# Side-chain substitutions in an antibody Fv against a Dopa 4,5-dioxygenase family protein

The target is a Dopa 4,5-dioxygenase family protein from Bacteriovoracales, or possibly one domain of it.

Target sequence (residues written without a prefix): MNITVLDYHVHLYYDENSIEFAKDLAHRCKEKFPIEIWHFHEKFVGPHPMWSVQLSVQTADFGRVFEWITLNHKHLIVFTHPNTGDDLLDHTDHAIWLGKSLDLNIDIFKKA

Starting Fv (heavy chain H: and light chain L:, each numbered sequentially): VH: QVQLVQSGAEVKKPGASVKVSCKASGYPFTLKDVSWVRQAPGQGLEWMGVIWEFGNTDYAQKLQGRVTMTTDTSTSTAYMELRSLRSDDTAVYYCARQSATSLDVWGQGTTVTVSS VL: DIQMTQSPSSLSASVGDRVTITCRASEDIYYDLSWYQQKPGKAPKLLIYAASKLATGVPSRFSGSGSGTDFTLTISSLQPEDFATYYCQQGIYLPTFGQGTKLEIK

Modelled complex:
């Protein structure tokens, strides 16, 4: 049975003091790899318990991109997951954390 | 591919409200991350706001308090409601799919005319 | 808000000309700059994203360059169908558009 990974989402977490480092890290990553950088949120959005930005990474590039991020994220918490179309599993069983893990607001993926 | 189809033209009086719909179609997408942009006659593009995948919104400061953006995921439809209309709200209103930092798919536009 | 300033506001050129339109951001926006083409009576169409990457189906005569605060859209050999208004847009923060550049073909 094939589960298709459409791409990977790498979320850089930051606050008022670390957002400039997160911008720099994301753009240095984009200079080296063909990633997409989304909006730098300055409020909590979706399941994320901190301010965050999403980097979208193609499956073919993920190994090298994630290696680079792992070696360069310094003090940032990084939450990474595949995009399989199953939001609940992608944010639970498929979660990858750098730095430390945080409690995501996953109730938004559970429908009544 | 993804297509965005908007509701038809509207003529409104000052003080009224307008609600424009934007229906997405295209396999296998659901409608997520939608921006709204308007263009007054002879003028440039003005970003109005965005509704993100999980329902959070950001609105242009100029429109805070007068605009509401929503989605209905069961019908893949986004809505933009602008209240307390003024004559300078006369414009073509576009919905557009947000893709990272750019707007890659646009609706055909909805003309809203506000006149006494 | 980040202000985006395009130059020139309008220009006329002949078929086959090389045309250059510039866009300046009021703050560093890195590479997060998009270009759109809008023909009269139609919705805008994405041409360039991430400062230099061509959107799907866009002819190769269009190219984008720049980073930081200064960006350029170039049409290497102008065609009759390139008559349009061109807009730049930043998206690193809440989106803002340039005021537009109207390109008229002689």
């Amino acid at each position: 049975m094939n589960i298709t990974v459409l791409d990977y989402h790498v979320h850089l977490y930051y606050d008022e003091n670390s957002i400039e480092f997160a911008k720099d890290l994301a753009h240095r990553c984009k200079e080296k790899f063909p990633i997409e950088i989304w909006h730098f949120h300055e409020k909590f959005v979706g399941p994320h318990p901190m301010w965050s930005v999403q980097l979208s990474v193609q499956t073919a590039d993920f190994g090298r991109v994630f290696e680079w991020i792992t070696l360069n994220h310094k003090h940032l918490i990084v939450f990474t997951h595949p995009n399989t179309g199953d939001d609940l599993l992608d944010h639970t069983d498929h979660a990858i954390w750098l730095g430390k893990s945080l409690d995501l607001n996953i109730d938004i993926f559970k429908k009544a | 591919q993804v297509q965005l189809v908007q509701s038809g033209a509207e003529v409104k009086k000052p003080g009224a409200s307008v609600k424009v719909s934007c229906k997405a179609s295209g396999y296998p997408f659901t409608l997520k991350d939608v921006s709204w942009v308007r263009q007054a006659p002879g003028q440039g593009l003005e970003w109005m706001g965005v509704i993100w995948e999980f329902g959070n919104t950001d609105y242009a400061q100029k429109l805070q308090g007068r605009v509401t953006m929503t989605t209905d995921t069961s019908t893949s439809t986004a809505y933009m409601e602008l209240r307390s209309l003024r004559s300078d709200d006369t414009a073509v209103y576009y919905c557009a799919r947000q893709s990272a930092t750019s707007l890659d798919v646009w609706g055909q536009g909805t003309t809203v005319t506000v006149s006494s | 808000d980040i202000q985006m300033t395009q130059s020139p506001s309008s220009l006329s050129a002949s078929v086959g000309d090389r045309v250059t339109i510039t866009c300046r951001a009021s703050e560093d926006i890195y590479y997060d700059l998009s270009w759109y083409q809008q023909k009269p009576g139609k919705a805008p169409k994405l041409l360039i994203y991430a400062a230099s990457k061509l959107a799907t189906g866009v002819p190769s005569r269009f190219s984008g360059s720049g980073s930081g605060t200064d960006f350029t859209l170039t049409i290497s050999s102008l065609q009759p169908e390139d008559f349009a208004t061109y807009y730049c847009q930043q998206g690193i923060y809440l989106p803002t558009f340039g005021q537009g550049t109207k390109l008229e073909i002689k």

All structures and binding effects described here are computer predictions, not measurements.

## 1. L:Ile92Leu

The substitution L:Ile92Leu, in CDR-L3, strengthens predicted binding. Both isomers rest against Phe40 in a target loop, and leucine, which branches farther from the backbone, may fit the ring more comfortably. Elsewhere, H:Glu53 is no longer close to the like-charged Asp87, but the hydrogen bonds from H:Asn56 to the Gly46 backbone and from L:Asp32 to His27 are lost. The source of the gain is therefore uncertain. This mutant becomes the template, the best design so far, on which the next is built and against which it is judged.

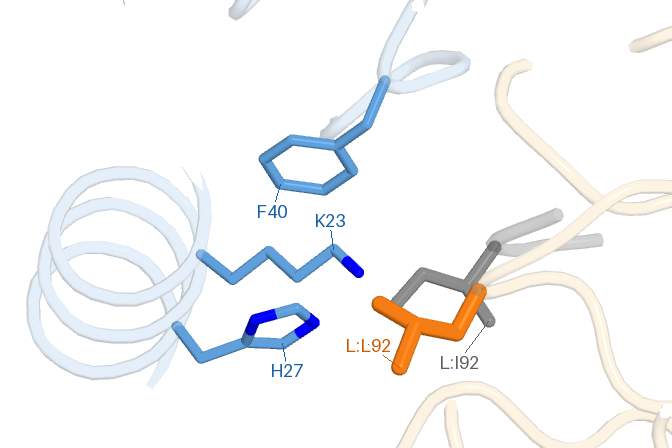
L:Ile92Leu with Lys23, His27 and Phe40, showing the old side chain in gray, the new one in orange and target residues in blue. The close-ups each come from a single predicted structure, whose polar contacts are dashed; the description keeps to bonds found in a majority of the models.

## 2. H:Thr57Glu + H:Thr101His

With H:Thr57Glu in CDR-H2 and H:Thr101His in CDR-H3, predicted binding is much weaker. Position H:57 keeps its backbone hydrogen bond to Lys43. Where H:Thr101 only leaned on Trp38, histidine lies against both Ile37 and Trp38 and hydrogen-bonds to their backbone. These added contacts do not explain the loss. The bulkier ring may crowd the target strand, or the new charge at H:57 may be unwelcome, but the two effects cannot be separated. The template is unchanged.

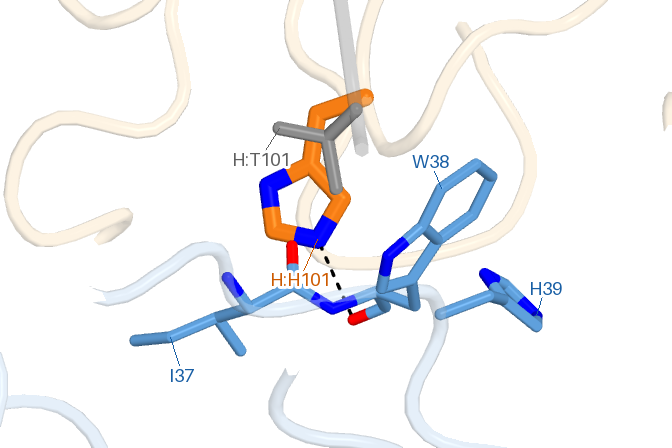
H:Thr101His beside target residues Ile37, Trp38 and His39.

## 3. H:Ser99Lys

Predicted binding becomes stronger with H:Ser99Lys in CDR-H3. Serine only grazes Trp38, whereas the long, positively charged lysine forms a salt bridge with Glu36 on the same strand. This charge pairing is the likeliest source of the gain. L:Asp32 also hydrogen-bonds to His27 in this mutant, while H:Thr101 eases away from Trp38. The lysine joins the template.

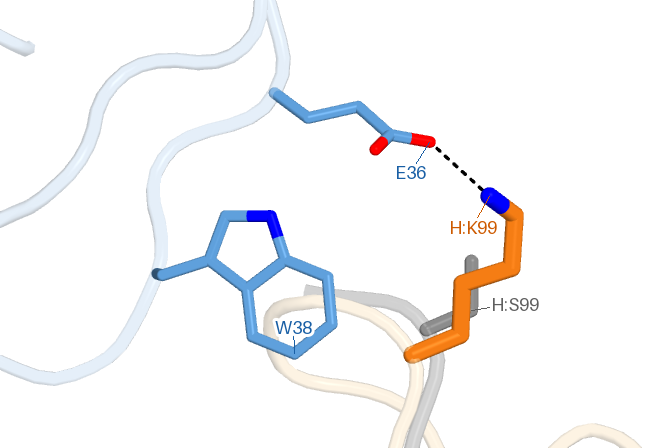
H:Ser99Lys with Glu36 and Trp38 of the target.

## 4. L:Asp32Glu

L:Asp32Glu, in CDR-L1, gives stronger predicted binding. The template's aspartate hydrogen-bonds to His27 on a target helix. Glutamate keeps that bond, settles against the histidine and adds a salt bridge to Lys30, about one helical turn along. Since the charge is the same, the advantage probably lies in reach: an extra methylene lets the carboxylate engage both residues more easily. The substitution is carried forward.

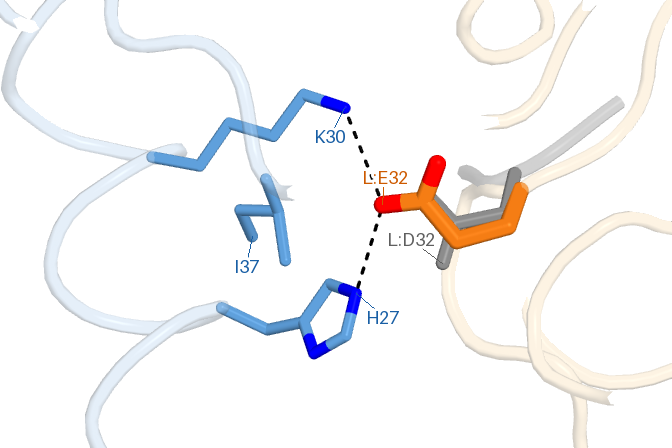
L:Asp32Glu and the target's His27, Lys30 and Ile37.

## 5. H:Asp33Glu + H:Asn56Asp

Combining H:Asp33Glu in CDR-H1 with H:Asn56Asp in CDR-H2 makes predicted binding stronger. Either acid at H:33 lies against Trp38. At H:56, aspartate preserves the contact with Val45 and restores the hydrogen bond to the Gly46 backbone, plausibly because a carboxylate is a good acceptor for a backbone NH. Nearby, H:Phe54 extends its contacts to Asp87. Neither substitution can be credited alone, and both enter the template.

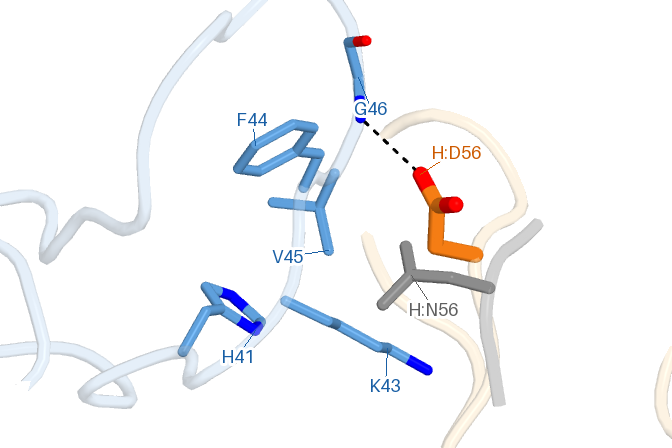
H:Asn56Asp beside the target loop residues His41, Lys43, Phe44, Val45 and Gly46.

## 6. L:Tyr31Gly + L:Glu32Asp

The CDR-L1 pair L:Tyr31Gly + L:Glu32Asp leaves predicted binding about the same. The tyrosine lies across His27, Lys30 and Glu31 and hydrogen-bonds to the His27 backbone, while glycine makes no lasting contact. Aspartate at L:32 still holds His27 but loses the Lys30 salt bridge. The contacts do not explain why these losses cost so little, particularly as glutamate was favored in mutant 4. The template stays as it is.

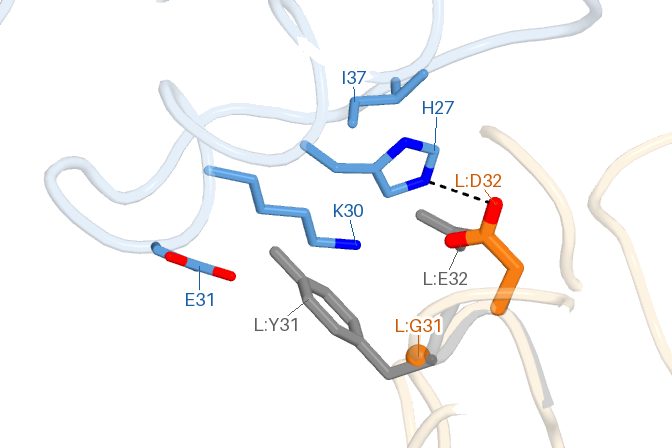
L:Tyr31Gly and L:Glu32Asp with His27, Lys30, Glu31 and Ile37.

## 7. H:Lys99Val + L:Glu32Tyr

Predicted binding is far weaker for H:Lys99Val + L:Glu32Tyr. Valine cannot pair with Glu36 and merely brushes Trp38. Tyrosine keeps the hydrogen bond to His27 and reaches Ile37, but has no charge to offer Lys30. Its neighbors loosen too, L:Tyr30 leaving Lys23 and L:Tyr31 losing its bond to the His27 backbone. Removing both salt bridges is a plausible cause, although the share of each substitution is unknown. Neither is kept.

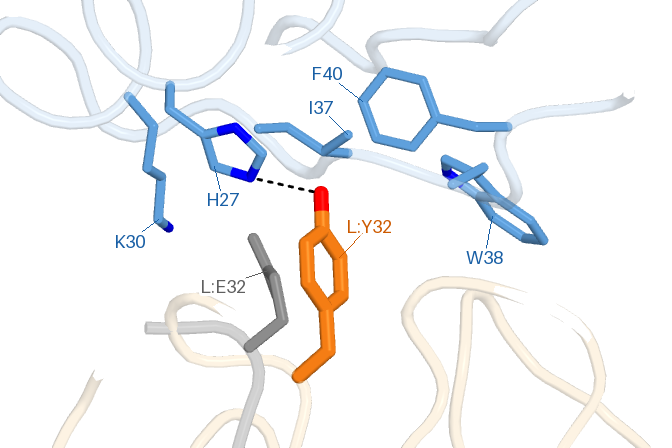
L:Glu32Tyr among target residues His27, Lys30, Ile37, Trp38 and Phe40.

## 8. H:Gln98Val

H:Gln98Val, in CDR-H3, has no appreciable effect on predicted binding. Glutamine sits at the fringe of Trp38, and valine makes firmer contact with it. A nonpolar group suits an indole ring, but H:Glu33 and H:Ala100 already touch this one, so there may be little left to gain. The template retains glutamine.

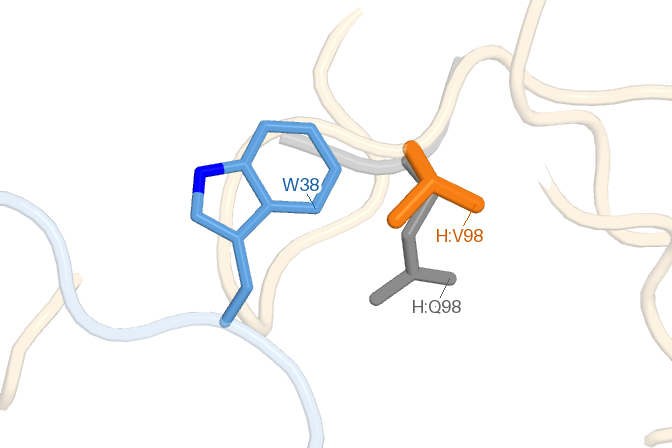
H:Gln98Val next to the target's Trp38.

## 9. L:Tyr31His

With L:Tyr31His, predicted binding is essentially unchanged. The smaller, more polar ring keeps none of the tyrosine's contacts with His27, Lys30 and Glu31, and L:Tyr30 slips off Lys23. As in mutant 6, the tyrosine seems to contribute less than its broad footprint suggests. Histidine offers no advantage and is not adopted.

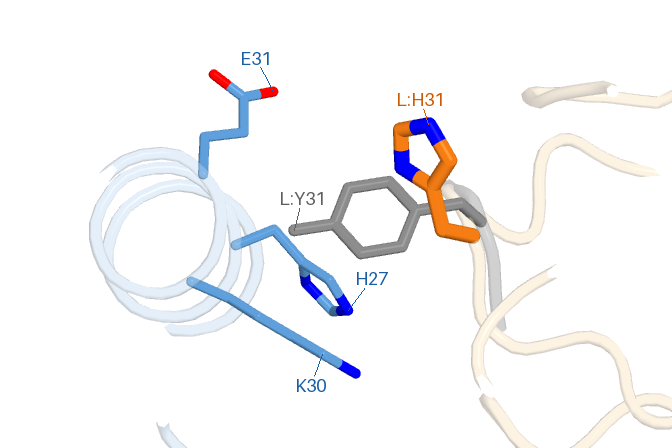
L:Tyr31His with His27, Lys30 and Glu31 of the target helix.

## 10. H:Thr101Ser

The substitution H:Thr101Ser leaves predicted binding where it was. Threonine only skims Ile37 and Trp38 in the current template, and serine skims Ile37 alone. The lost methyl group apparently does little at this marginal contact. Threonine remains in place.

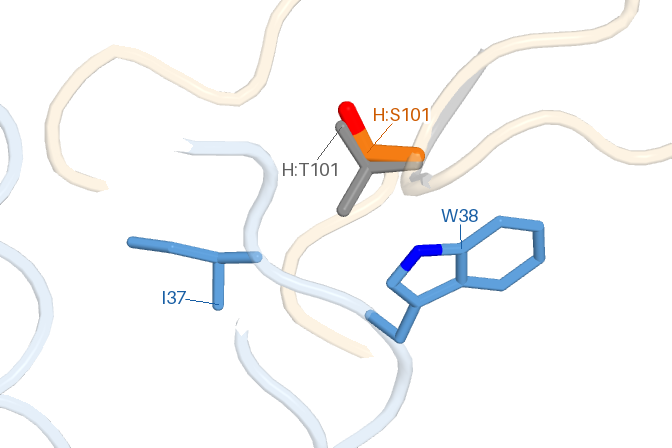
H:Thr101Ser alongside Ile37 and Trp38.

## 11. H:Asp56Asn + L:Glu32Asp

Reverting two positions, H:Asp56Asn + L:Glu32Asp, weakens predicted binding. Asparagine still touches Val45 but loses the hydrogen bond to Gly46, and aspartate holds His27 without bridging to Lys30. Both H:Glu53 and H:Phe54 draw away from Asp87. The result agrees with mutants 4 and 5. Because L:Glu32Asp was tolerated in mutant 6, H:56 may matter more here, but the different partner substitutions prevent a firm assignment. The template keeps H:Asp56 and L:Glu32.

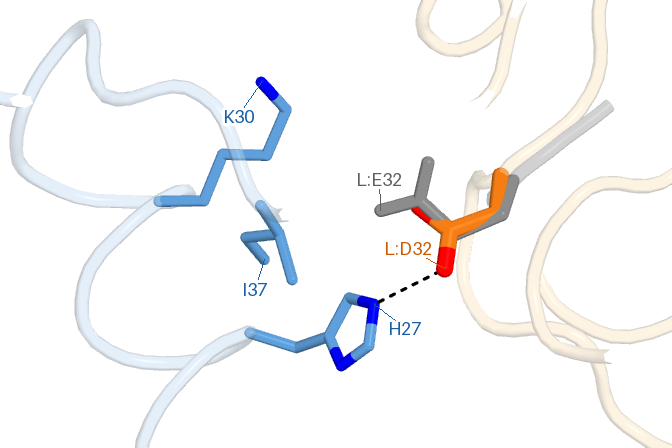
L:Glu32Asp with target residues His27, Lys30 and Ile37.

## 12. L:Tyr31Ser

L:Tyr31Ser makes no real difference to predicted binding. Serine has no stable contact with the helix, so the tyrosine's hydrogen bond and its cover of His27, Lys30 and Glu31 disappear. One possible reading is that these polar target residues are about as well served by water as by an aromatic ring. The template is retained.

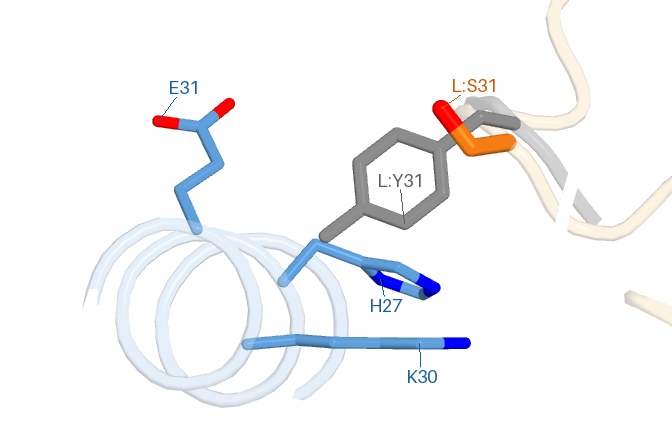
L:Tyr31Ser opposite His27, Lys30 and Glu31.

## 13. H:Phe54Trp

Predicted binding holds steady with H:Phe54Trp in CDR-H2. Both rings meet Gly46, Pro47, Asp87, Ile108 and Phe109, a largely nonpolar patch where a loop and helices come together. The site accommodates the larger indole, but no new partner is engaged, which suggests that phenylalanine already covers the useful surface. H:Glu53 moves away from Asp87 without evident benefit. Phenylalanine stays.

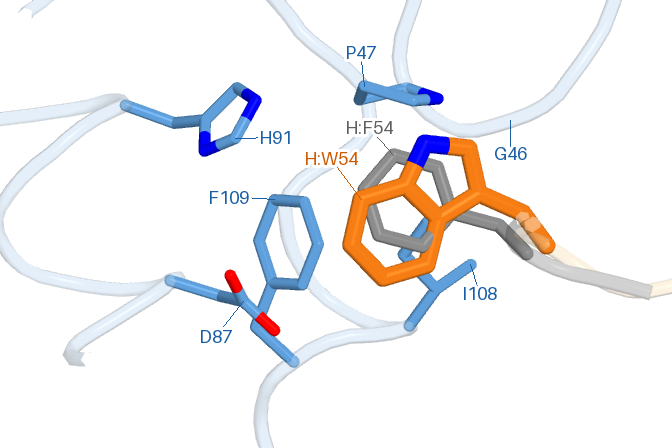
H:Phe54Trp with Gly46, Pro47, Asp87, His91, Ile108 and Phe109.

## 14. L:Tyr93Trp

For L:Tyr93Trp, in CDR-L3, predicted binding is weaker. Tyrosine lightly touches Lys23 and His39, whereas tryptophan rests on Ile19 and Glu42. Meanwhile L:Tyr31 loses its hold on His27 and Lys30. That loss is unlikely to be the whole cause, since other mutants give up the same contacts harmlessly. The bulkier ring may instead disturb how the light chain sits against the helix. The substitution is discarded.

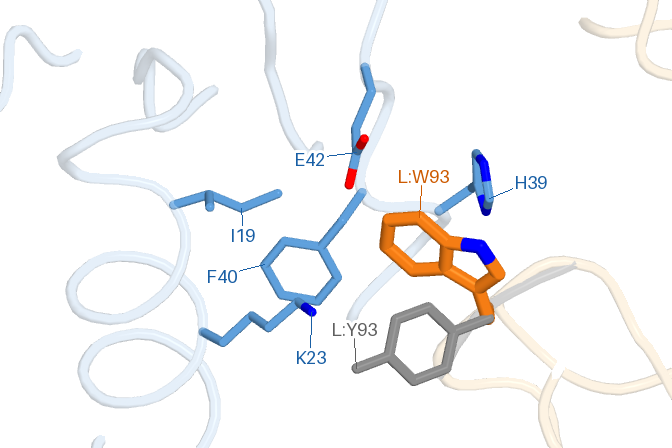
L:Tyr93Trp among Ile19, Lys23, His39, Phe40 and Glu42.

## 15. H:Glu33Asn

H:Glu33Asn is neutral for predicted binding. Asparagine lies against Trp38 as glutamate does, so this contact appears to need neither the charge nor the extra length. That points toward H:Asn56Asp as the useful part of mutant 5, without establishing it. The template keeps glutamate.

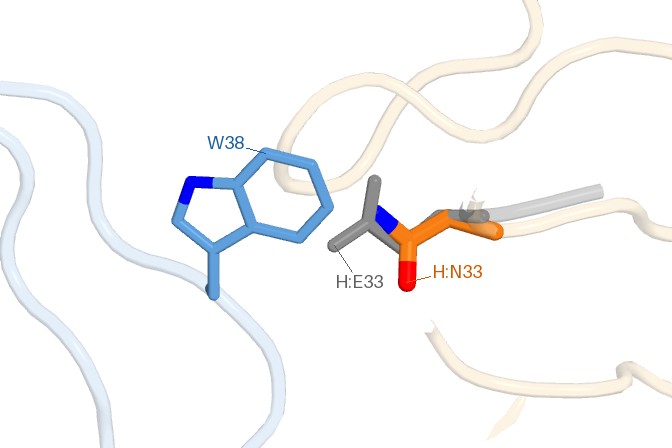
H:Glu33Asn beside the target's Trp38.

## 16. H:Ala100Lys

The CDR-H3 substitution H:Ala100Lys makes predicted binding much weaker. Alanine sits against Trp38. Lysine touches both Trp38 and Glu36 but forms no salt bridge, and the existing one from H:Lys99 to Glu36 breaks. H:Phe54 also loses Asp87, while L:Leu92 gains contact with Lys23 and the L:Tyr93 backbone bonds to His39. Such scattered changes suggest that a long side chain in a tight space shifts the whole Fv, and the adjacent positive charges may also repel each other. Alanine is retained.

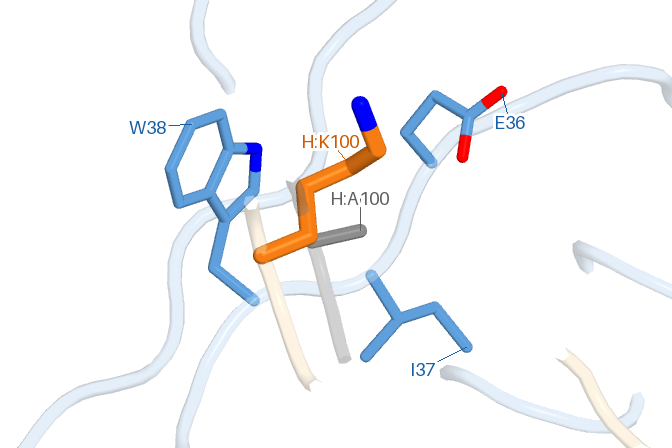
H:Ala100Lys with the strand residues Glu36, Ile37 and Trp38.

## 17. L:Tyr31Phe

With L:Tyr31Phe, predicted binding is comparable to the template's. Phenylalanine preserves the ring contacts with His27, Lys30 and Glu31 but lacks the hydroxyl, and the hydrogen bond to the His27 backbone is gone. Like the other substitutions here, it suggests that this bond is dispensable. The template is again unchanged.

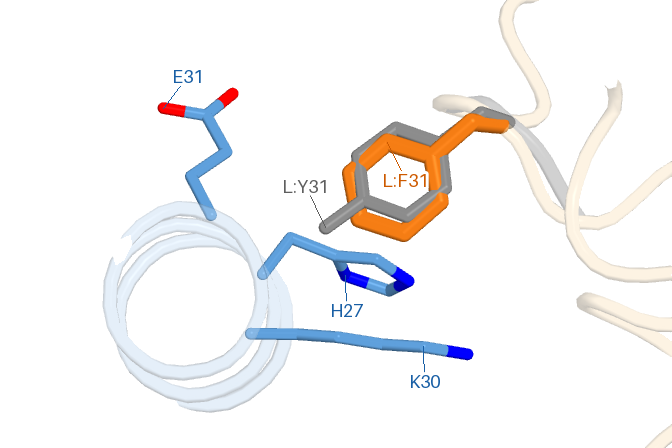
L:Tyr31Phe with the target's His27, Lys30 and Glu31.

## The resulting design

The best design overall is mutant 5, which carries H:Asp33Glu + H:Asn56Asp + H:Ser99Lys + L:Asp32Glu + L:Ile92Leu. Its predicted binding is much stronger than that of the starting Fv, and its interface is modelled with confidence.

Final sequence: VH: QVQLVQSGAEVKKPGASVKVSCKASGYPFTLKEVSWVRQAPGQGLEWMGVIWEFGDTDYAQKLQGRVTMTTDTSTSTAYMELRSLRSDDTAVYYCARQKATSLDVWGQGTTVTVSS VL: DIQMTQSPSSLSASVGDRVTITCRASEDIYYELSWYQQKPGKAPKLLIYAASKLATGVPSRFSGSGSGTDFTLTISSLQPEDFATYYCQQGLYLPTFGQGTKLEIK

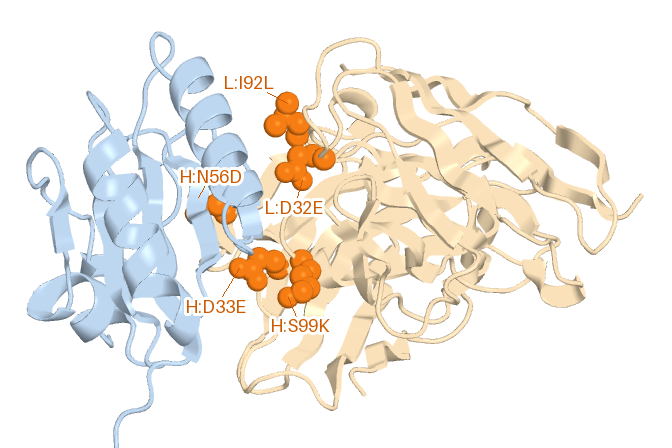
The whole final complex, with the target in pale blue, the Fv in pale orange and the side chains that differ from the start as orange spheres.

## What the target wants from a binder

The predictions favor complementary charges with enough reach: lysine at H:99 for Glu36, and glutamate at L:32 for His27 and Lys30. Each improves predicted binding as a single substitution. Along the target loop, they favor leucine at L:92 against Phe40 and, less certainly, aspartate at H:56 for the Gly46 backbone. An aromatic ring at H:54, either phenylalanine or tryptophan, suits the patch around Pro47, Ile108 and Phe109, and small alanine at H:100 suits the approach to Trp38.

The modelled interface also includes H:Trp52 against His39 and His41, H:Asp58 paired with Lys43, and L:Tyr30 against Lys23, Asp24 and His27. These positions are never varied, so their preferences are unknown. Position L:31 tolerates very different side chains despite its contacts, and H:33, H:98 and H:101 each accept a modest change.

The predictions argue against lysine at H:100, tryptophan at L:93, the combination of H:Glu57 with H:His101, and giving up the H:99 and L:32 salt bridges together. On this surface, extra bulk brings no predicted gain even when it adds contacts, and a new charge is favored where it can reach a partner without displacing an existing pair.